Student: What is the starting design, and how does it sit on its target?

Tutor: It is a nanobody set against a bacterial BRCT domain-containing protein, and it spreads all three CDR loops over one patch. Every structure and every change in binding here is computed, not measured.

Student: I have the sequences, with the nanobody numbered sequentially rather than by an antibody scheme.

Target: MNPELSSQGSSIKRIGNPAGKLLGEVIVFTGALNLTRNEAANLAADLGCSVDQNVTKKTTILVVGSQDSHKLAGNEKSSKHRKAEQLIASGQNIKIIYEHDFQELVSTL

Starting nanobody: QVQLVESGGGLVRPGGSLRLSCAASGSISSMNALGWYRQAPGKQRELVARINRKGRTYYADSVKGRFTISRDNAKNAVYLQMNSLKPEDTAVYYCNAFDVRSLGYDYWGQGTQVTVSS

Structure prediction before any mutation:
């Protein structure tokens, strides 16, 4: 049975693949993605993740849309990206990656 | 780059126990996944157990209840306690580490032989 979205636009609960390399990680997507949010959430669940809409104290991975990644060096960062950087500076273990890195991980499924 | 070295393999009779250790040359605390795989002759390598950064674990059905994975971040080590060993557990056991920033590459040890035989 495919898990279904239980709340619209805030928290996406998925029963992730328990054998996934990212089991237990909490992932947030931000910026302009080539993937739709539903596609990205489904792929993240295959990797073992839960998916949140917002960066919180639970967040462990942030995926930034691959467009203009080199232009994000202090300019035009999304609010989620800036929040993640603030949390990292205060000691939270968030790993920031770009959409193309995420797509590479998915290709190994 | 992180190097992984397994130890603790050997010959044991059915029903016996072994503890495998994996020593890492660098920090493992941030690795998204640490695990043990095994490969018997002529077979594909298979996942045995995995542990994430927060200690959540996964076990293959064939080893559940008999094997326990653990980690010690301070010692940069990963362990596999193997109890109630069966001849079908005979394989080379490999330590594995994965970091989401590795662009799809896993780190692998060279393996340690486990032989379960009467």
């Amino acid at each position: 049975m495919n898990p279904e979205l239980s709340s619209q636009g805030s928290s996406i609960k998925r029963i992730g693949n328990p054998a996934g390399k990212l089991l237990g990680e909490v992932i947030v997507f931000t910026g302009a993605l080539n993937l739709t949010r539903n596609e990205a959430a489904n792929l993240a669940a295959d990797l073992g993740c839960s998916v949140d809409q917002n960066v919180t104290k639970k967040t462990t991975i942030l995926v930034v849309g691959s467009q203009d990644s080199h232009k994000l060096a202090g300019n035009e960062k999304s609010s989620k990206h800036r929040k993640a950087e603030q949390l990292i500076a205060s000691g939270q273990n968030i790993k920031i990656i770009y959409e193309h890195d995420f797509q590479e991980l998915v290709s190994t499924l | 780059q992180v190097q992984l070295v397994e130890s603790g393999g050997g010959l044991v009779r059915p029903g016996g126990s072994l503890r495998l250790s994996c020593a890492a040359s660098g920090s493992i605390s941030s690795m998204n996944a640490l695990g043990w795989y095994r490969q018997a002759p002529g077979k594909q390598r298979e996942l045995v157990a995995r542990i994430n950064r927060k200690g959540r674990t996964y076990y293959a059905d064939s080893v559940k209840g008999r094997f326990t994975i653990s980690r010690d971040n301070a010692k940069n080590a990963v362990y596999l306690q193997m109890n109630s060993l069966k001849p079908e557990d005979t394989a080379v056991y490999y330590c594995n580490a994965f970091d989401v920033r590795s662009l799809g590459y896993d780190y692998w040890g060279q393996g340690t032989q486990v032989t379960v035989s009467s």

Which parts meet?

Tutor: CDR2 lies along a target loop, with the binder's Y58 against P18 and A19, R50 hydrogen bonding to the backbone of A19 and G20, and R53 forming a salt bridge with E25. In CDR3, F98 and V100 cover a hydrophobic patch around the target's L22 and L105, while D99 and D106 pair with its K95 and K21. CDR1 adds hydrogen bonds. This design is the current lead until something outranks it.

Student: What does the first round, Y58→V + G104→L, do?

Tutor: It ranks far lower. The binder's Y58 rests on the target's P18 and A19, while G104 in CDR3 only grazes the helix carrying E104 and L105. The variant has no reliable pose, so its contacts are unknown. Valine removes a broad ring and leucine stiffens a flexible spot, and either could be responsible.

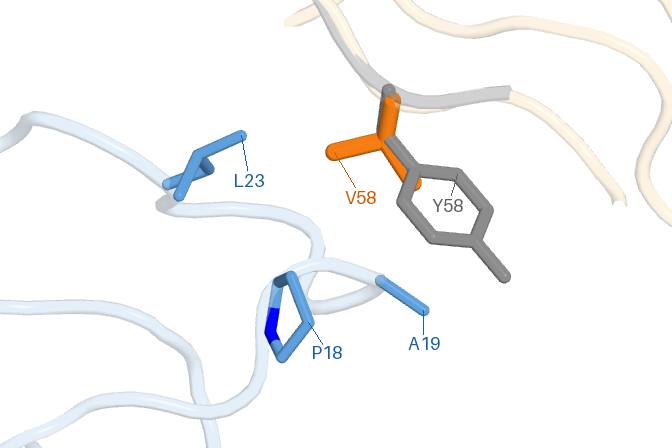
Y58→V overlaid on the earlier pose, with the old side chain gray, the new one orange and the target's P18, A19 and L23 blue. Dashes in these pictures mark polar contacts in a single prediction; the discussion ignores those that don't recur across predictions.

Student: What about L34→M in CDR1?

Tutor: The predicted effect is negative. The binder's L34 makes no lasting contact with the target, and the methionine variant cannot be placed with confidence, so contacts do not explain this. The position usually faces a nanobody's core, where it may support the loop.

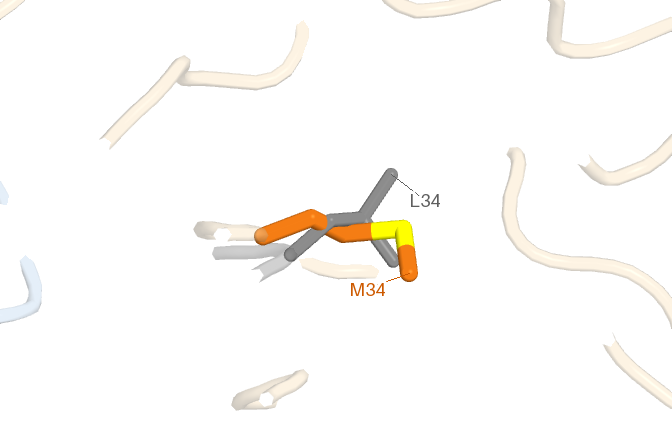
L34→M, with no target residue near enough to be drawn.

Student: And its neighbour, A33→R?

Tutor: The modelled interaction gets much weaker. The alanine just brushes the target's K21, and no dependable pose emerges with arginine. A long, positive side chain next to a lysine plausibly brings both crowding and repulsion.

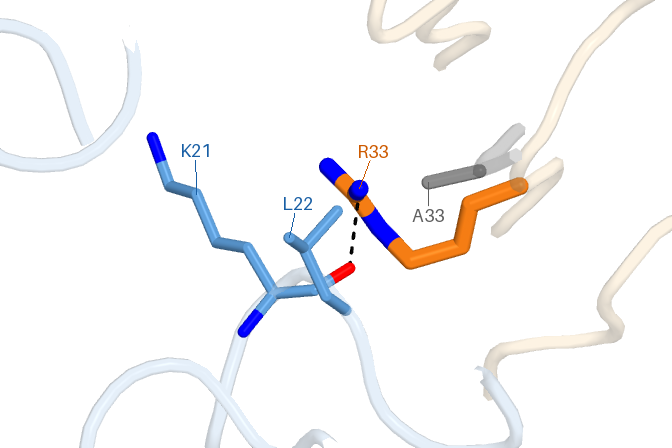
A33→R beside the target's K21 and L22.

Student: How does S30→W + V100→K fare?

Tutor: It is predicted to bind far worse. The backbone of S30, in CDR1, hydrogen bonds to the target's K95, and V100 nestles among the target's L22, K95, I97 and L105. The new arrangement is uncertain. Burying a charge in that oily patch looks costly, but the bulky tryptophan could contribute too.

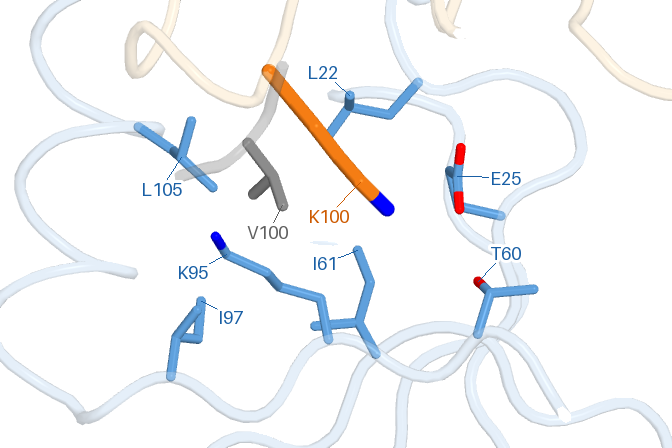
V100→K among target residues including L22, I61, K95, I97 and L105.

Student: What happens with D99→W in CDR3?

Tutor: That ranks much lower. The aspartate forms a salt bridge with the target's K95, which tryptophan cannot do. With no trustworthy pose for the variant, the lost charge and the added bulk both remain possible causes.

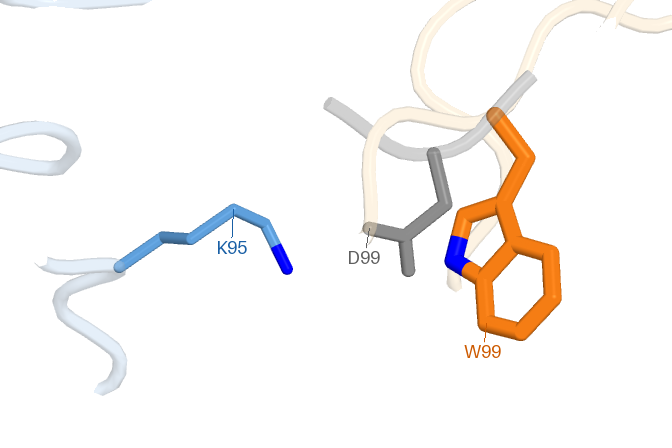
D99→W next to the target's K95.

Student: And S30→Y + T57→Y?

Tutor: The modelled interaction gets weaker. The binder's S30 reaches the target's K95 through its backbone, and T57 in CDR2 only skims the target's L23. The variant finds no convincing placement. Large rings may fit poorly at these edges, though neither mutation is tested alone.

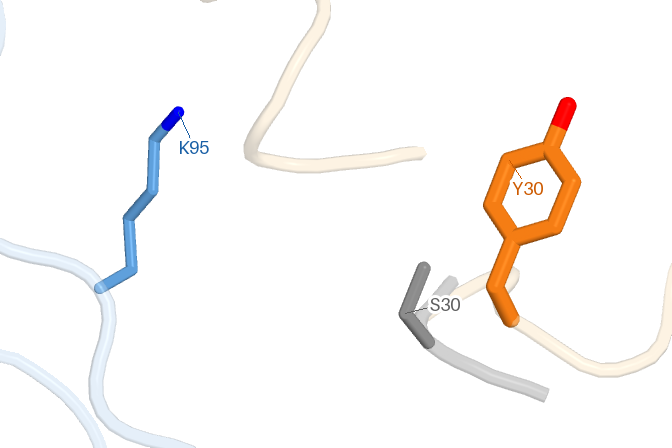
S30→Y near the target's K95.

Student: What comes of L103→I + D106→I in CDR3?

Tutor: The predicted effect is strongly negative. In the current lead, L103 leans on the target's D101 and D106 pairs with its K21. The variant's pose is unresolved, but isoleucine cannot keep a salt bridge. That is the more obvious suspect, although the altered branching at 103 may also matter.

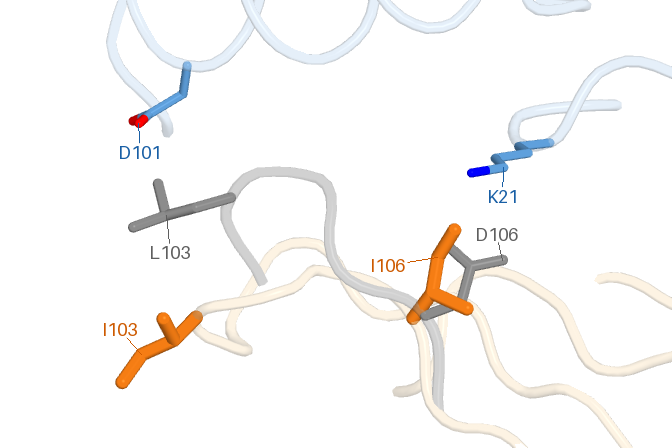
L103→I + D106→I overlaid on the earlier pose, with the target's K21 and D101.

Student: What does N32→Q do in CDR1?

Tutor: It is predicted to bind much worse. The asparagine lies against the target's L22 and hydrogen bonds to E25 and K95. Glutamine carries the same amide one carbon farther out, and gives no reliable pose. The extra reach may misplace that polar group.

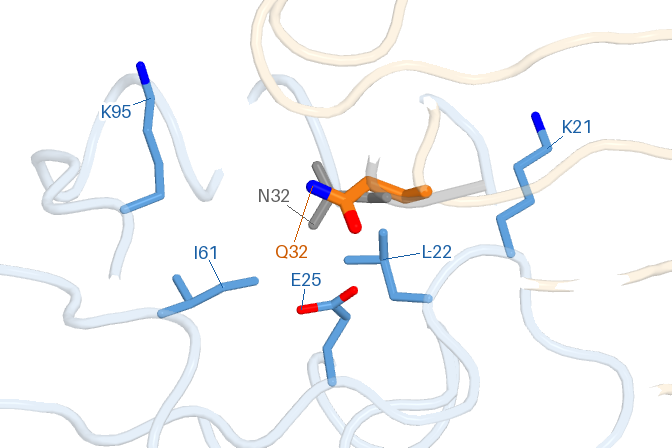
N32→Q with the target's K21, L22, E25, I61 and K95.

Student: How about S30→A + R50→Y?

Tutor: This pair ranks far lower, and its binding geometry is unclear. Alanine could in principle keep the backbone bond from position 30 to the target's K95. Tyrosine, however, can hardly copy R50, which bonds to the backbone of the target's A19 and G20 while lying along G20 and K21. I suspect the loss of arginine, but the pair cannot prove it.

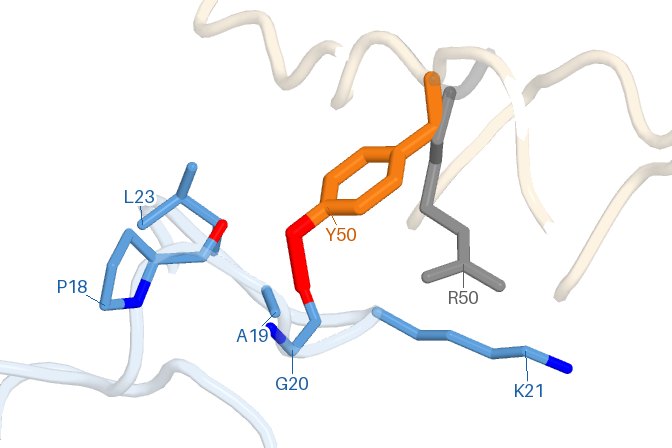
R50→Y against the target's P18, A19, G20, K21 and L23.

Student: What is the result of A33→S + V100→L?

Tutor: The modelled interaction gets stronger, and this becomes the current lead. Where alanine merely brushed the target's K21, serine hydrogen bonds to its backbone. Leucine keeps valine's contacts with the target's L22, K95 and L105, and reaches I61 in place of I97. The binder's F98 also gains the target's T108.

Around the target's K95, the hydrogen bonds from S30 and N32 disappear, as does the close approach of the like-charged R53. A small donor and a fuller hydrophobic fit both make chemical sense, but the credit cannot be divided.

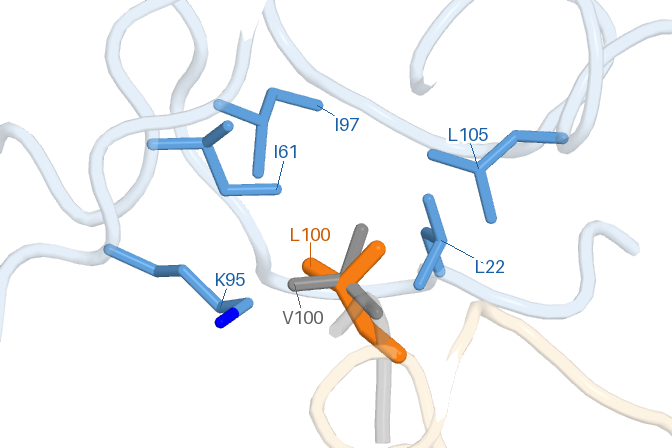
V100→L among the target's L22, I61, K95, I97 and L105.

Student: With those carried forward, what does N52→Y do in CDR2?

Tutor: It is predicted to bind far worse. Asparagine hydrogen bonds to the backbone of the target's L23, whereas tyrosine bonds to the backbone of G20 and lies against K21 and L23. Meanwhile the binder's framework residue L47 loses its packing on the target's A19, R50 on G20, and Y58 on P18. The ring seems to gain its contacts by displacing its neighbours.

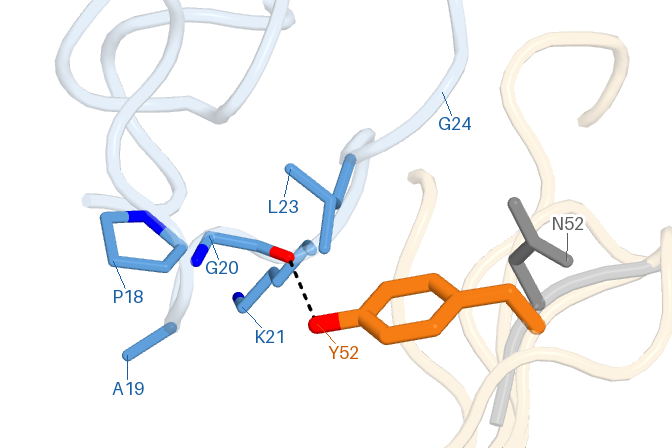
N52→Y beside the target loop, including G20, K21 and L23.

Student: And S33→I?

Tutor: The modelled interaction becomes much weaker, with no well-defined pose. Isoleucine lacks the hydroxyl that serine can offer the backbone of the target's K21, and it is bulkier. Taken with the arginine result, this suggests little room at position 33.

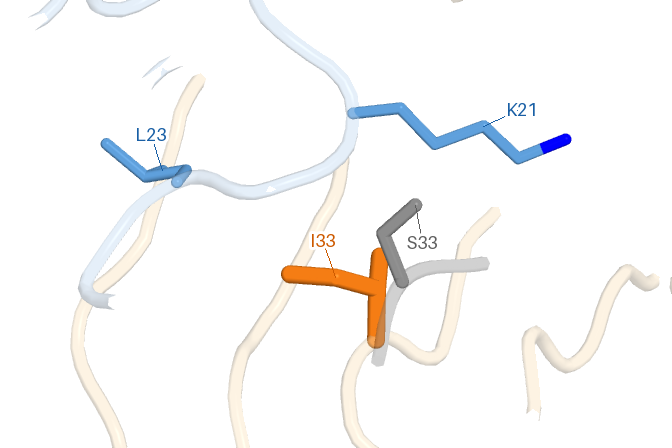
S33→I near the target's K21 and L23.

Student: How does Y58→R turn out?

Tutor: It ranks much lower. Tyrosine presents a flat face to the target's P18 and A19, and the arginine variant cannot be confidently positioned. A flexible, charged chain is probably a poor partner for that small nonpolar surface.

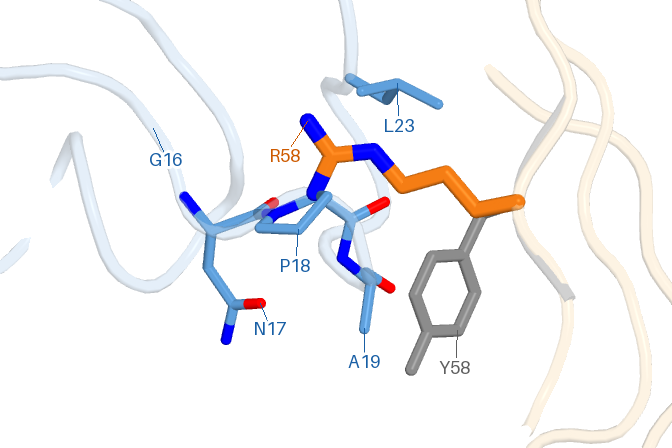
Y58→R overlaid on the earlier pose, with target residues including P18, A19 and L23.

Student: What about N52→L?

Tutor: The predicted effect is large and negative. Leucine's side chain cannot take over asparagine's hydrogen bond to the backbone of the target's L23, and no dependable pose results. Its branched, nonpolar end may be awkward so close to the target's main chain.

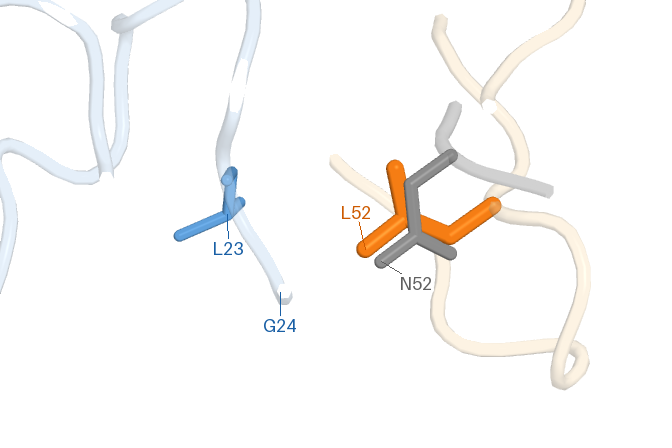
N52→L beside the target's L23 and G24.

Student: And N52→S?

Tutor: It is predicted to bind better, and becomes the current lead. Serine also gives up the hydrogen bond, and simply rests against the target's L23. So that bond is dispensable, and its loss alone is unlikely to explain leucine or tyrosine. All three results fit a tight space that favors a small residue.

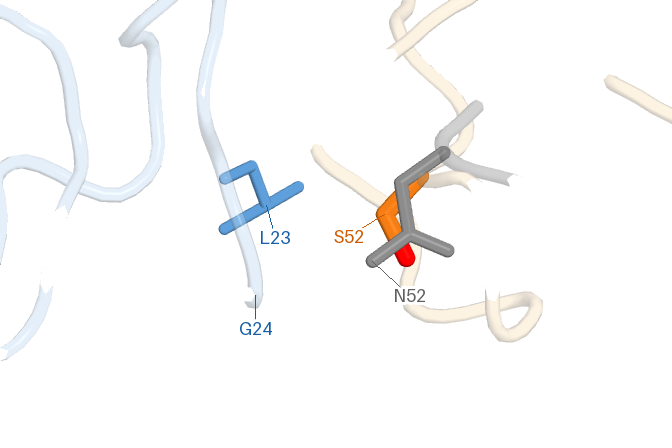
N52→S beside the target's L23 and G24.

Student: On that background, what does Y58→F do?

Tutor: It ranks about the same, so the current lead keeps tyrosine. Phenylalanine covers the target's P18 and A19 just as tyrosine does. The two differ only by a hydroxyl, which evidently adds little here.

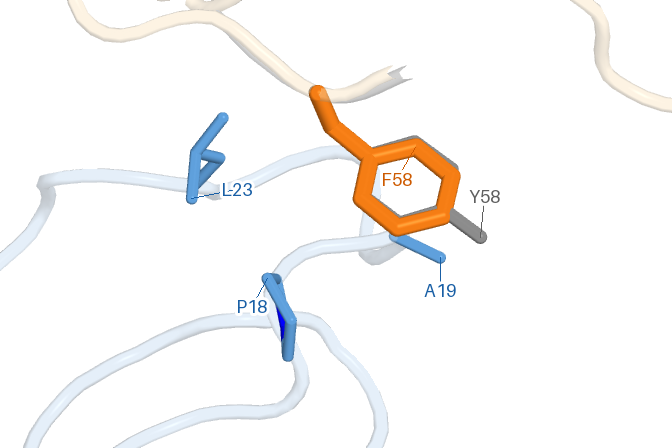
Y58→F with the target's P18, A19 and L23.

Student: What happens with N32→L + F98→V?

Tutor: The modelled interaction is essentially unchanged, and neither mutation is kept. Leucine lies against the target's E25, giving up asparagine's hydrogen bond to it and the contact with L22. Valine retains the target's K21 and picks up L109, but loses phenylalanine's reach to L22, L105 and T108.

Elsewhere, the binder's R50 loses its backbone bonds to the target's A19 and G20 and its packing on G20, and meets L23 instead. The binder's D106 gains the target's L109. The new packing may offset the losses, so those hydrogen bonds are not required in every arrangement.

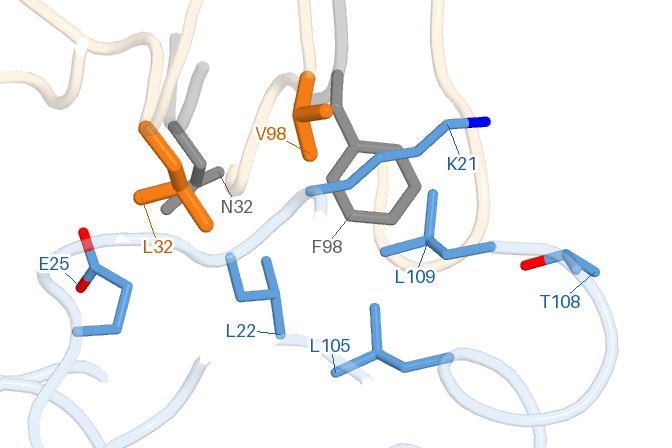
N32→L + F98→V with the target's K21, L22, E25, L105, T108 and L109.

Student: How does Y58→T fare?

Tutor: It is predicted to bind much worse. Threonine still touches the target's P18 and even adds a hydrogen bond to its backbone, but it no longer covers A19. The new bond apparently cannot make up for the ring's broad surface.

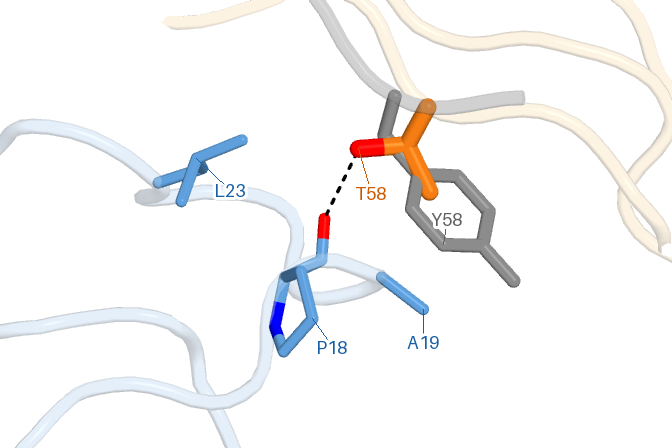
Y58→T near the target's P18, A19 and L23.

Student: And Y58→K?

Tutor: That ranks far lower. Lysine leaves the target's A19 and only grazes P18. The binder's S33 gains packing on the target's K21, but in CDR3, L100 loses the target's L22 and Y105 loses the target's E104 and L105. The ring at 58 may therefore help to seat the whole nanobody.

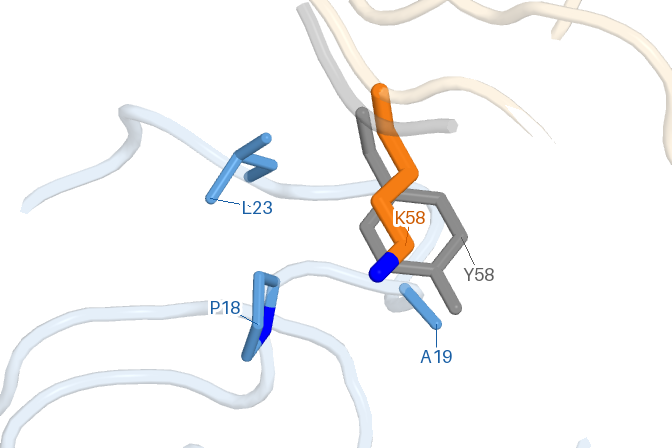
Y58→K near the target's P18, A19 and L23.

Student: Which design comes out best overall?

Tutor: The one carrying A33→S + N52→S + V100→L. It ranks far higher than the start, although its predicted interface is only moderately confident.

Final nanobody: QVQLVESGGGLVRPGGSLRLSCAASGSISSMNSLGWYRQAPGKQRELVARISRKGRTYYADSVKGRFTISRDNAKNAVYLQMNSLKPEDTAVYYCNAFDLRSLGYDYWGQGTQVTVSS

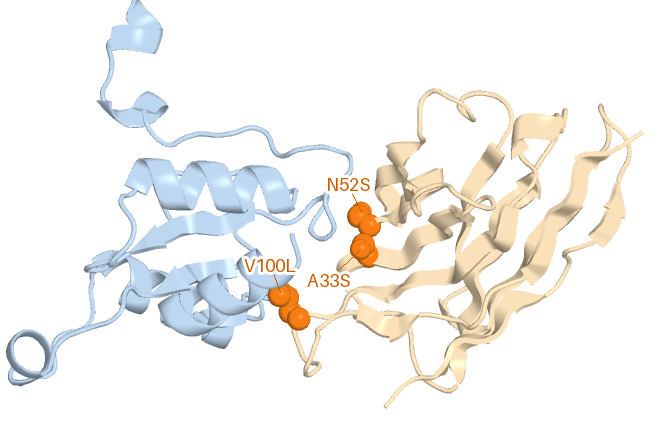
The whole final complex, with the target pale blue, the binder pale orange and the side chains that differ from the start as orange spheres.

Student: So what does this target want from a binder?

Tutor: Along the target loop from P18 to E25, the predictions favor a close fit. The binder needs an aromatic ring at 58, tyrosine or phenylalanine, over the target's P18 and A19. Small residues suit 33 and 52, where serines meet the backbone of the target's K21 and the side of L23. The binder's R50, L47 and R56 complete the cover of this loop.

Over the target's L22, I61 and helix around L105, the preferred design uses hydrophobic side chains: F98, L100 and Y105, with the leucine supported only in combination with S33. It also keeps R53 and N32 facing the target's E25, and D106 paired with its K21.

The predictions argue against bulk at 33 or 52, a short or charged residue at 58, glutamine at 32, methionine at 34 and tryptophan at 99. Paired mutations give weaker warnings against placing a charge at 100 or removing one at 50 or 106. Throughout, a side chain that fits its space tends to be favored over one that merely adds a contact.